# Swaps in a minibinder against a Chitinophagaceae methyltransferase

A phenylalanine on a helix near the target's C terminus stood out as the lone aromatic residue of the site, which also took in a short strand, its neighboring loops and a helix bearing lysine and arginine. The target was methylated-DNA--protein-cysteine methyltransferase from Chitinophagaceae.

Target sequence: MKKPNIQQQTPLDIQSGIPSDVPSDIPTGTPSYTHSIITPVGALTIIGDAQAINELTFKEELPVTHGPLPDTFRLCIEELEAYFAGSLQQFTFPIAQPGTAFQQTVWQQLTMIPYATTISYMQLAKRINNPKSIRAVGTTNGKNRIAIVVPCHRVIGSDGSLTGYAGGIWRKKWLLEHEIKQKFGSLELF

Starting minibinder, 66 residues: FQKIPLTERQQRGVERTVSSFLKALGLDYKVSEIDTKYAKINRILFLYFYHEGEYVGRDAMRLNDN

Computed backbone of the complex, before any changes:
Amino acid sequence: MKKPNIQQQTPLDIQSGIPSDVPSDIPTGTPSYTHSIITPVGALTIIGDAQAINELTFKEELPVTHGPLPDTFRLCIEELEAYFAGSLQQFTFPIAQPGTAFQQTVWQQLTMIPYATTISYMQLAKRINNPKSIRAVGTTNGKNRIAIVVPCHRVIGSDGSLTGYAGGIWRKKWLLEHEIKQKFGSLELF
Amino acid sequence: FQKIPLTERQQRGVERTVSSFLKALGLDYKVSEIDTKYAKINRILFLYFYHEGEYVGRDAMRLNDN
Repeated sequence: MKKPNIQQQTPLDIQSGIPSDVPSDIPTGTPSYTHSIITPVGALTIIGDAQAINELTFKEELPVTHGPLPDTFRLCIEELEAYFAGSLQQFTFPIAQPGTAFQQTVWQQLTMIPYATTISYMQLAKRINNPKSIRAVGTTNGKNRIAIVVPCHRVIGSDGSLTGYAGGIWRKKWLLEHEIKQKFGSLELF
Repeated sequence: FQKIPLTERQQRGVERTVSSFLKALGLDYKVSEIDTKYAKINRILFLYFYHEGEYVGRDAMRLNDN
């Protein structure tokens, strides 16, 4: 008997992006859920299904919740709460955001940036392609729809400036300072 | 950036931090090729990494008294 190729999602599996081809068959009907949580940096809206979280975005809308949430949302909410509390540095719940092969490559490289660490846009571009891709890398970094977990806030300008953030530069600053404070604000040595 | 007198032990700590940063990000630089600039806030030393004058990234370490 041939074992199905079970693609077990690793913690924070960004490579599971939705394929770009759109078949003409009837959709399988995976229900999509929406939920919002309040964070120190405002309301964070979570969109996803039973398989993965597809979107984490900052919104100023009232929280919206539809019925019982799948286990993916429970884990996502628990880990986000732990992140803001300072007790979590790595996320384990499954994620999947749609994008081109190039976009998926960029977002995967973002997940390699360690907690409380930053890199420049130029360095990110060099890791993915020649420096000629820096504009496309910057655009793709800004199109990340899975805030915090895909850590686009950890990429800064070559002059050390924060430059931009889809959720506003004040949130980017807050997240960067939060991570430093939680990792190194302990009174104990490493 | 600040000029910060580091002990030899602290200098080795900086080198370990550079090495770990490069390894975690899969960056193909030697530690010796990274020019590191510093800023101290309380007991945290912020490390700003440059390669051939170009900013690469930032990490941090605790300053241990010994």

All structures and effects on binding were a prediction model's presumably reasonable guesses, not measurements.

At the start, the binder's third strand paired with the target strand at Thr118 and Ser120. Its first helix lay against target Pro114 and Ile119, and its second strand against target Ile180 and Phe184. A script made each swap in the parent sequence, meaning the best binder so far.

## 1. E54N

Binder Glu54, on the third strand, formed a salt bridge with target Lys126. The E54N design's predicted binding was far weaker than that of the parent sequence, and it was dropped. Asn54 made no lasting contact, probably because a shorter, neutral amide could not replace the charge pairing.

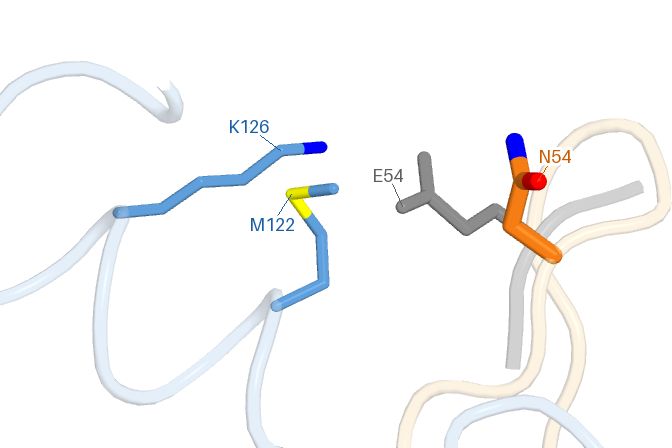
E54N beside target Met122 and Lys126, with the old side chain gray, the new one orange and target residues blue. Each close-up shows one of several predicted models, with close polar atoms joined by dashes; the text goes by what most predictions agree on, which may be fewer bonds.

## 2. P5D/F21Y

Binder Pro5, in a loop, had no regular partner, while Phe21 on the first helix rested on target Thr117 and Ile119. The prediction put P5D/F21Y ahead of the parent sequence, and both swaps were kept. Asp5 stayed unengaged. Tyr21 remained on Thr117, left Ile119 and hydrogen-bonded to the target's Thr118 backbone. Its hydroxyl plausibly helped, although neither swap was tried alone.

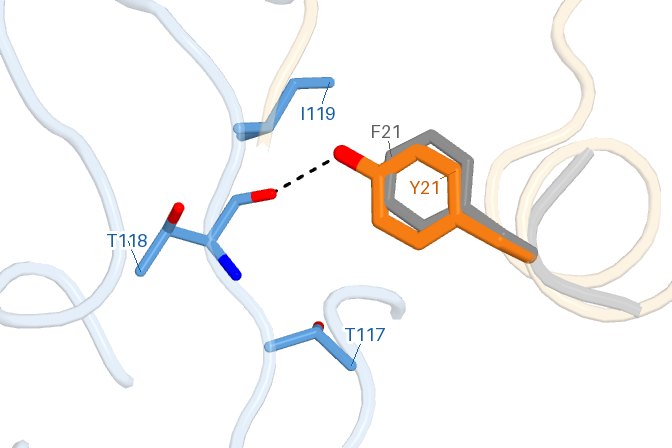
F21Y with target Thr117, Thr118 and Ile119.

## 3. F46L/D59E

Binder Phe46, on the second strand, touched target Ile180, and Asp59, on the third, touched target Thr117. In the model, this design performed worse than the parent sequence and was set aside. Leu46 still reached Ile180 and Glu59 hydrogen-bonded to Thr117, but contacts elsewhere with target Pro114 and Arg127 lapsed. Leucine may have covered the target helix less fully than a ring, though either swap could have been responsible.

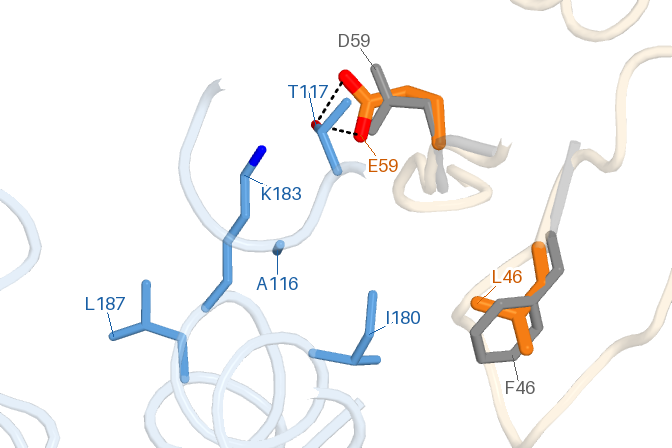
F46L/D59E with target Thr117, Ile180 and Lys183.

## 4. Y55F

Binder Tyr55, on the third strand, lay against target Ile156 and Ser158 and made a backbone hydrogen bond to target Ser120. Model output for Y55F indicated improved binding, and the swap joined the parent sequence. Phe55 held those contacts and also settled against Ser120, suggesting that the ring fitted more closely without its hydroxyl.

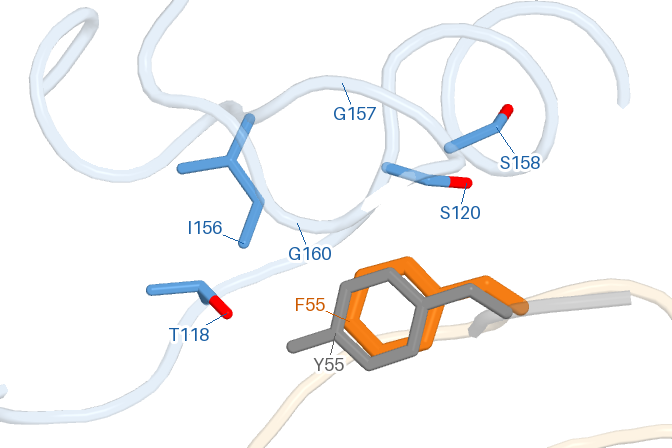
Y55F among target Ser120, Ile156 and Ser158.

## 5. A60Y

Binder Ala60, on the third strand, sat against target Phe184. The computed effect of A60Y on binding was strongly detrimental, so alanine stayed. The binder could no longer be placed reliably, perhaps because a ring overfilled a space suited to a methyl group.

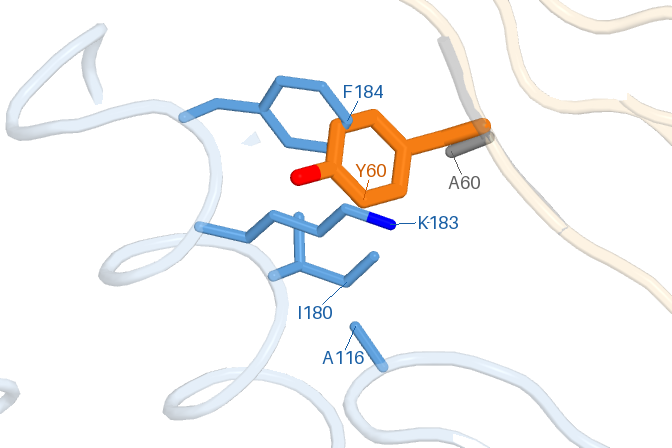
A60Y laid onto the earlier design's pose, with target Ala116, Ile180 and Phe184.

## 6. Q11L/T36V

Neither Gln11, on the binder's first helix, nor Thr36, on its first strand, consistently met the target. Binding of Q11L/T36V was predicted to be far weaker than that of the parent sequence, and both swaps were discarded. Leu11 and Val36 were equally unengaged, so the contacts did not explain the loss.

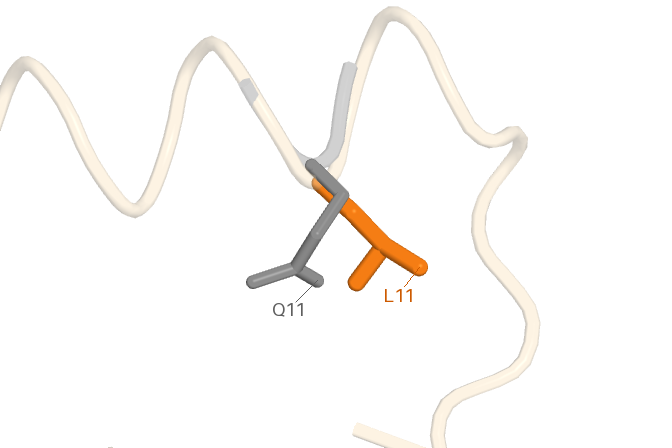
Q11L, with no target residue near enough to draw.

## 7. V56Y

Binder Val56, on the third strand, paired its backbone with that of target Ser120 and leaned on target Gln123. V56Y came out far behind the parent sequence in the prediction and was dropped. Tyr56 preserved both contacts, but binder Phe55 lost its packing against Ser120, and binder Gly26 and Leu27 released target Arg127, which binder Leu25 now lay against. The larger ring may have shifted the surrounding interface.

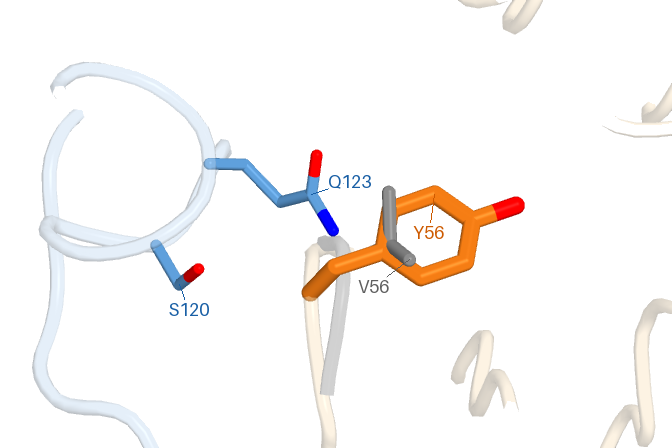
V56Y with target Ser120 and Gln123.

## 8. D59Q/A60L

On the binder's third strand, Asp59 touched target Thr117 and Ala60 touched target Phe184. As modelled, D59Q/A60L performed far worse than the parent sequence and was not kept. No dependable arrangement of the complex emerged. Crowding at position 60 would agree with A60Y, though Gln59 may have contributed.

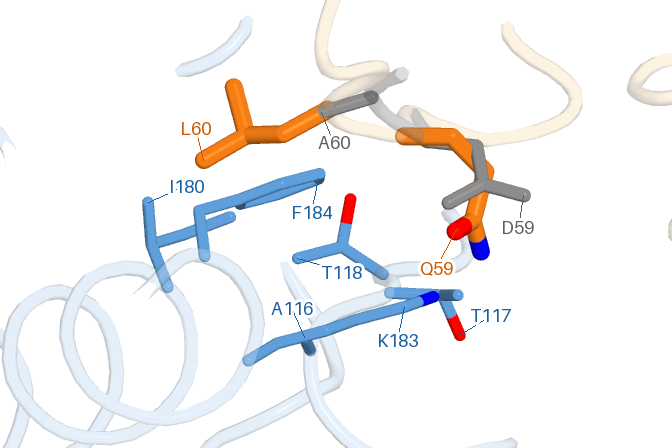
D59Q/A60L laid onto the earlier design's pose, with target Thr117, Ile180 and Phe184.

## 9. H51Y/R58M

Binder His51, on the second strand, had no regular partner. Arg58, on the third, hydrogen-bonded to the target's Ala116 backbone, bonded through its own backbone to target Thr118 and lay against target Ile180. The model returned greatly impaired binding for H51Y/R58M, which was rejected. The binder's placement became uncertain. Methionine lacks arginine's side-chain hydrogen-bond donors, a plausible cause that this pair did not isolate.

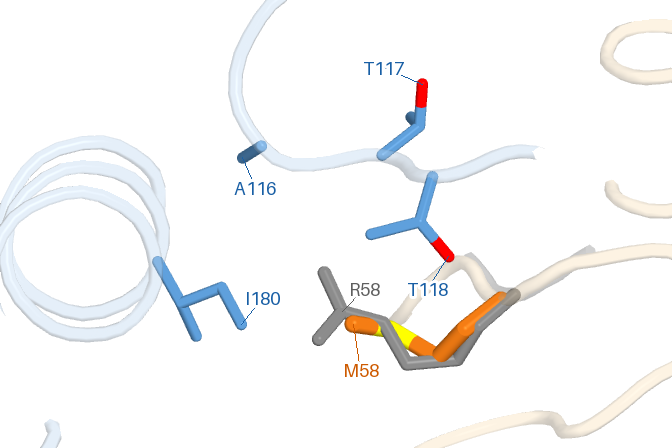
R58M with target Ala116, Thr118 and Ile180.

## 10. R58S/D59T

Binder Arg58 spanned target Ala116, Thr118 and Ile180, while its neighbor Asp59 met target Thr117. The predicted effect of R58S/D59T on binding was detrimental, and the parent sequence stood. Ser58 retained the backbone bonds and added a side-chain bond to Thr118, while Thr59 touched and hydrogen-bonded to Thr117. Arginine's links to Ala116 and Ile180 vanished, as did binder Leu27's contact with target Arg127. The new bonds may not have repaid the lost reach, although the swaps were not separated.

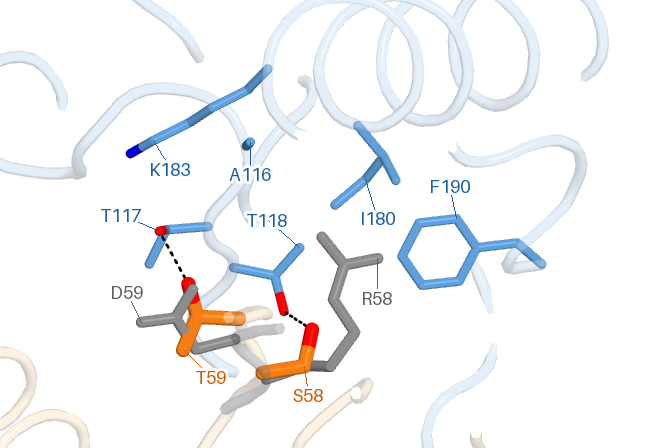
R58S/D59T with target Ala116, Thr117, Thr118 and Ile180.

## 11. A24L/M61A

Binder Ala24, on the first helix, rested on target Pro114, and Met61, on the third strand, only grazed target Phe184. Computed binding for A24L/M61A was far weaker than for the parent sequence, and the pair was dropped. The model found no convincing placement. Leucine may have crowded Pro114, or removing methionine may have unsettled the binder.

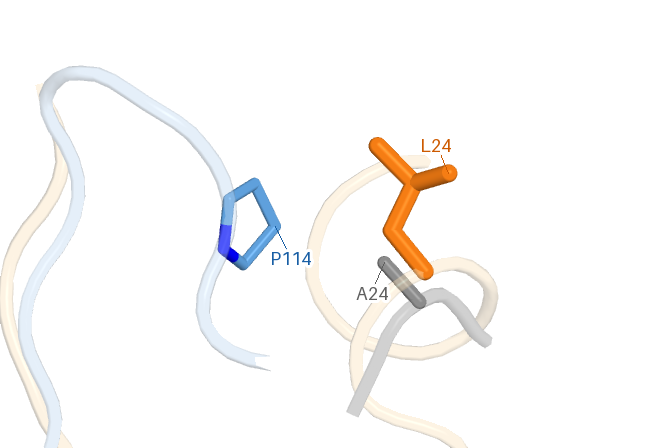
A24L beside target Pro114.

## 12. T36I/N42D

Binder Thr36, on the first strand, had no lasting target contact, while Asn42, in a loop, touched target Glu188. T36I/N42D was predicted to come out ahead and became the parent sequence. Neither new residue held a target contact, and binder Leu27 left target Arg127, so the contacts did not explain the gain. An effect on the binder's own fold was possible, but neither swap could be credited alone.

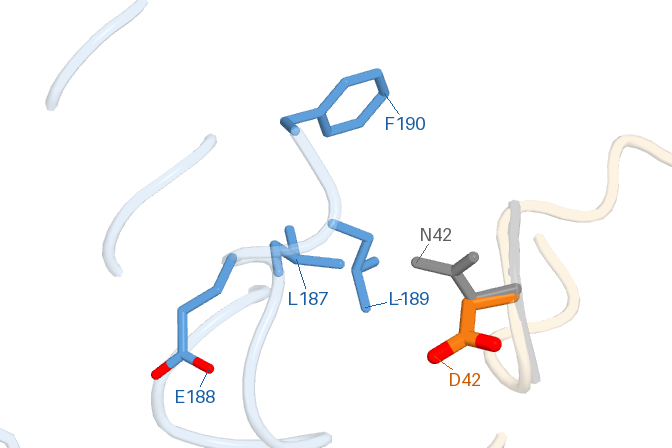
N42D near target Leu187, Glu188, Leu189 and Phe190.

## 13. L25D

Binder Leu25, on the first helix, nestled among target Ile113, Pro114 and Ile119, with a backbone hydrogen bond to target Arg127. In the prediction, L25D performed far worse than the parent sequence, so leucine stayed. The complex was no longer well defined, probably because burying a carboxylate in a hydrophobic patch is costly.

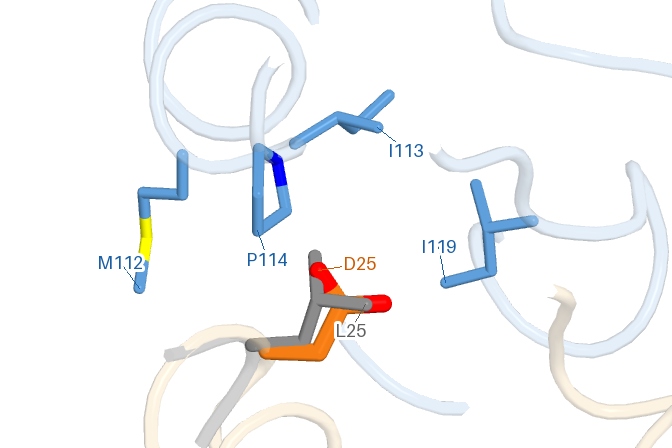
L25D laid onto the earlier design's pose, with target Ile113, Pro114 and Ile119.

## 14. G26Q/Y29S

In the loop after the binder's first helix, Gly26 brushed target Arg127, and Tyr29 both touched and hydrogen-bonded to target Gln123. Model output for G26Q/Y29S showed impaired binding, and neither swap was kept. Gln26 still only brushed Arg127, Ser29 lost Gln123, and binder Leu25 slipped off target Ile113 and Pro114. Serine's short reach or the loss of glycine's backbone freedom could have been responsible.

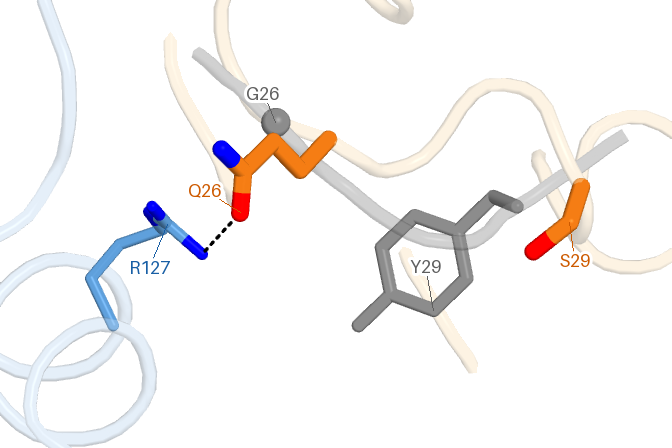
G26Q/Y29S near target Arg127, with the old binder laid onto the new pose.

## 15. A60W

Binder Ala60 still faced target Phe184 from the third strand. The modelled effect of A60W on binding was severely detrimental, and it was discarded. As with tyrosine and leucine there, no trustworthy placement resulted, again suggesting too little room.

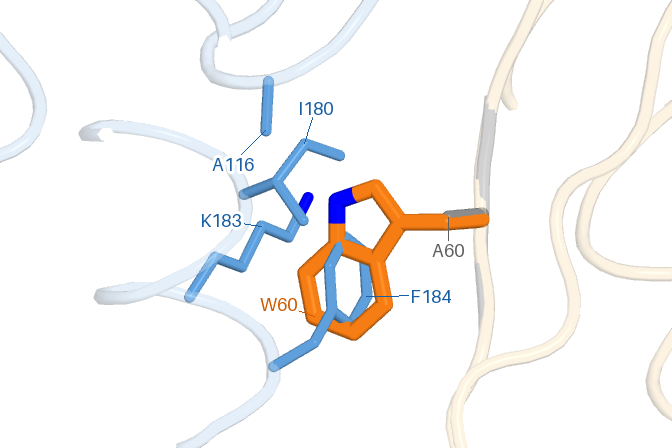
A60W laid onto the earlier design's pose, with target Ile180, Lys183 and Phe184.

## 16. A24M/L25F

On the binder's first helix, Ala24 now only skimmed target Met112 and Pro114, while Leu25 covered target Ile113, Pro114 and Ile119. Predicted binding of A24M/L25F was far weaker than that of the parent sequence, which was retained. The binder's position was unresolved. Both swaps were hydrophobic, so excess bulk at either position seemed the likeliest cause.

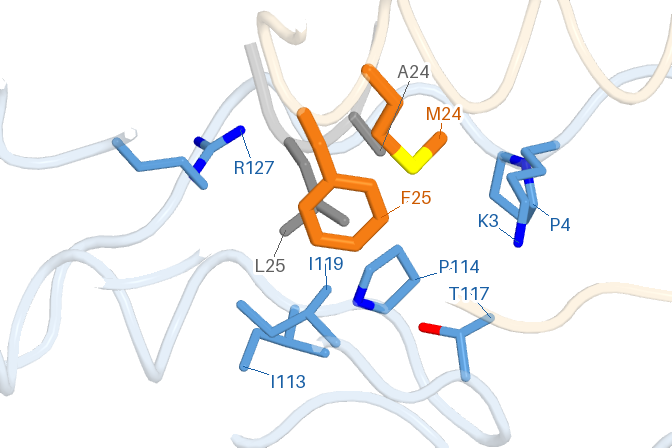
A24M/L25F with target Ile113, Pro114, Ile119 and Arg127.

## What the predictions favored

The best design carried P5D/F21Y/T36I/N42D/Y55F. It was predicted to bind far better than the start, with a confidently modelled interface.

Final sequence: FQKIDLTERQQRGVERTVSSYLKALGLDYKVSEIDIKYAKIDRILFLYFYHEGEFVGRDAMRLNDN

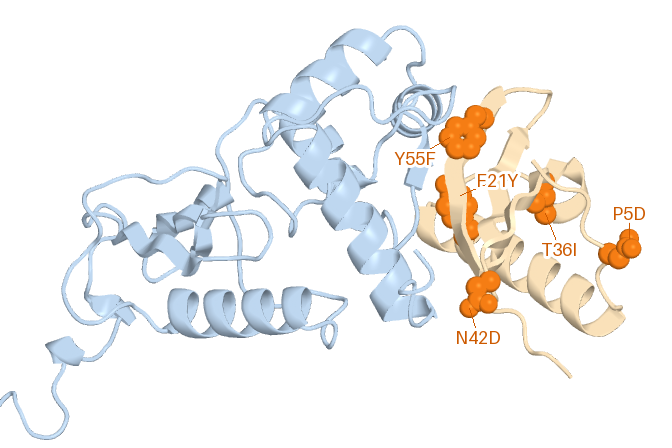
The final complex, with the target pale blue, the binder pale orange and side chains that differ from the start as orange spheres.

The predictions favored a binder strand paired through positions 56 and 58 with target Ser120 and Thr118. Along it, they preferred an acidic Glu54 opposite target Lys126, phenylalanine over tyrosine at 55 against target Ile156, a compact Val56 and a small Ala60 against target Phe184. Binder Ile44 and Phe46 added hydrophobic cover on target Phe184 and Ile180, and an aliphatic Leu25 suited the target's Ile113, Pro114 and Ile119 patch.

Paired swaps gave more tentative support to a long, hydrogen-bonding Arg58, a small Ala24, and tyrosines at 21 and 29 bonded to the target's Thr118 backbone and Gln123. The predictions argued most clearly against removing the charge at 54, putting an acid at 25, or placing a large ring at 56 or 60.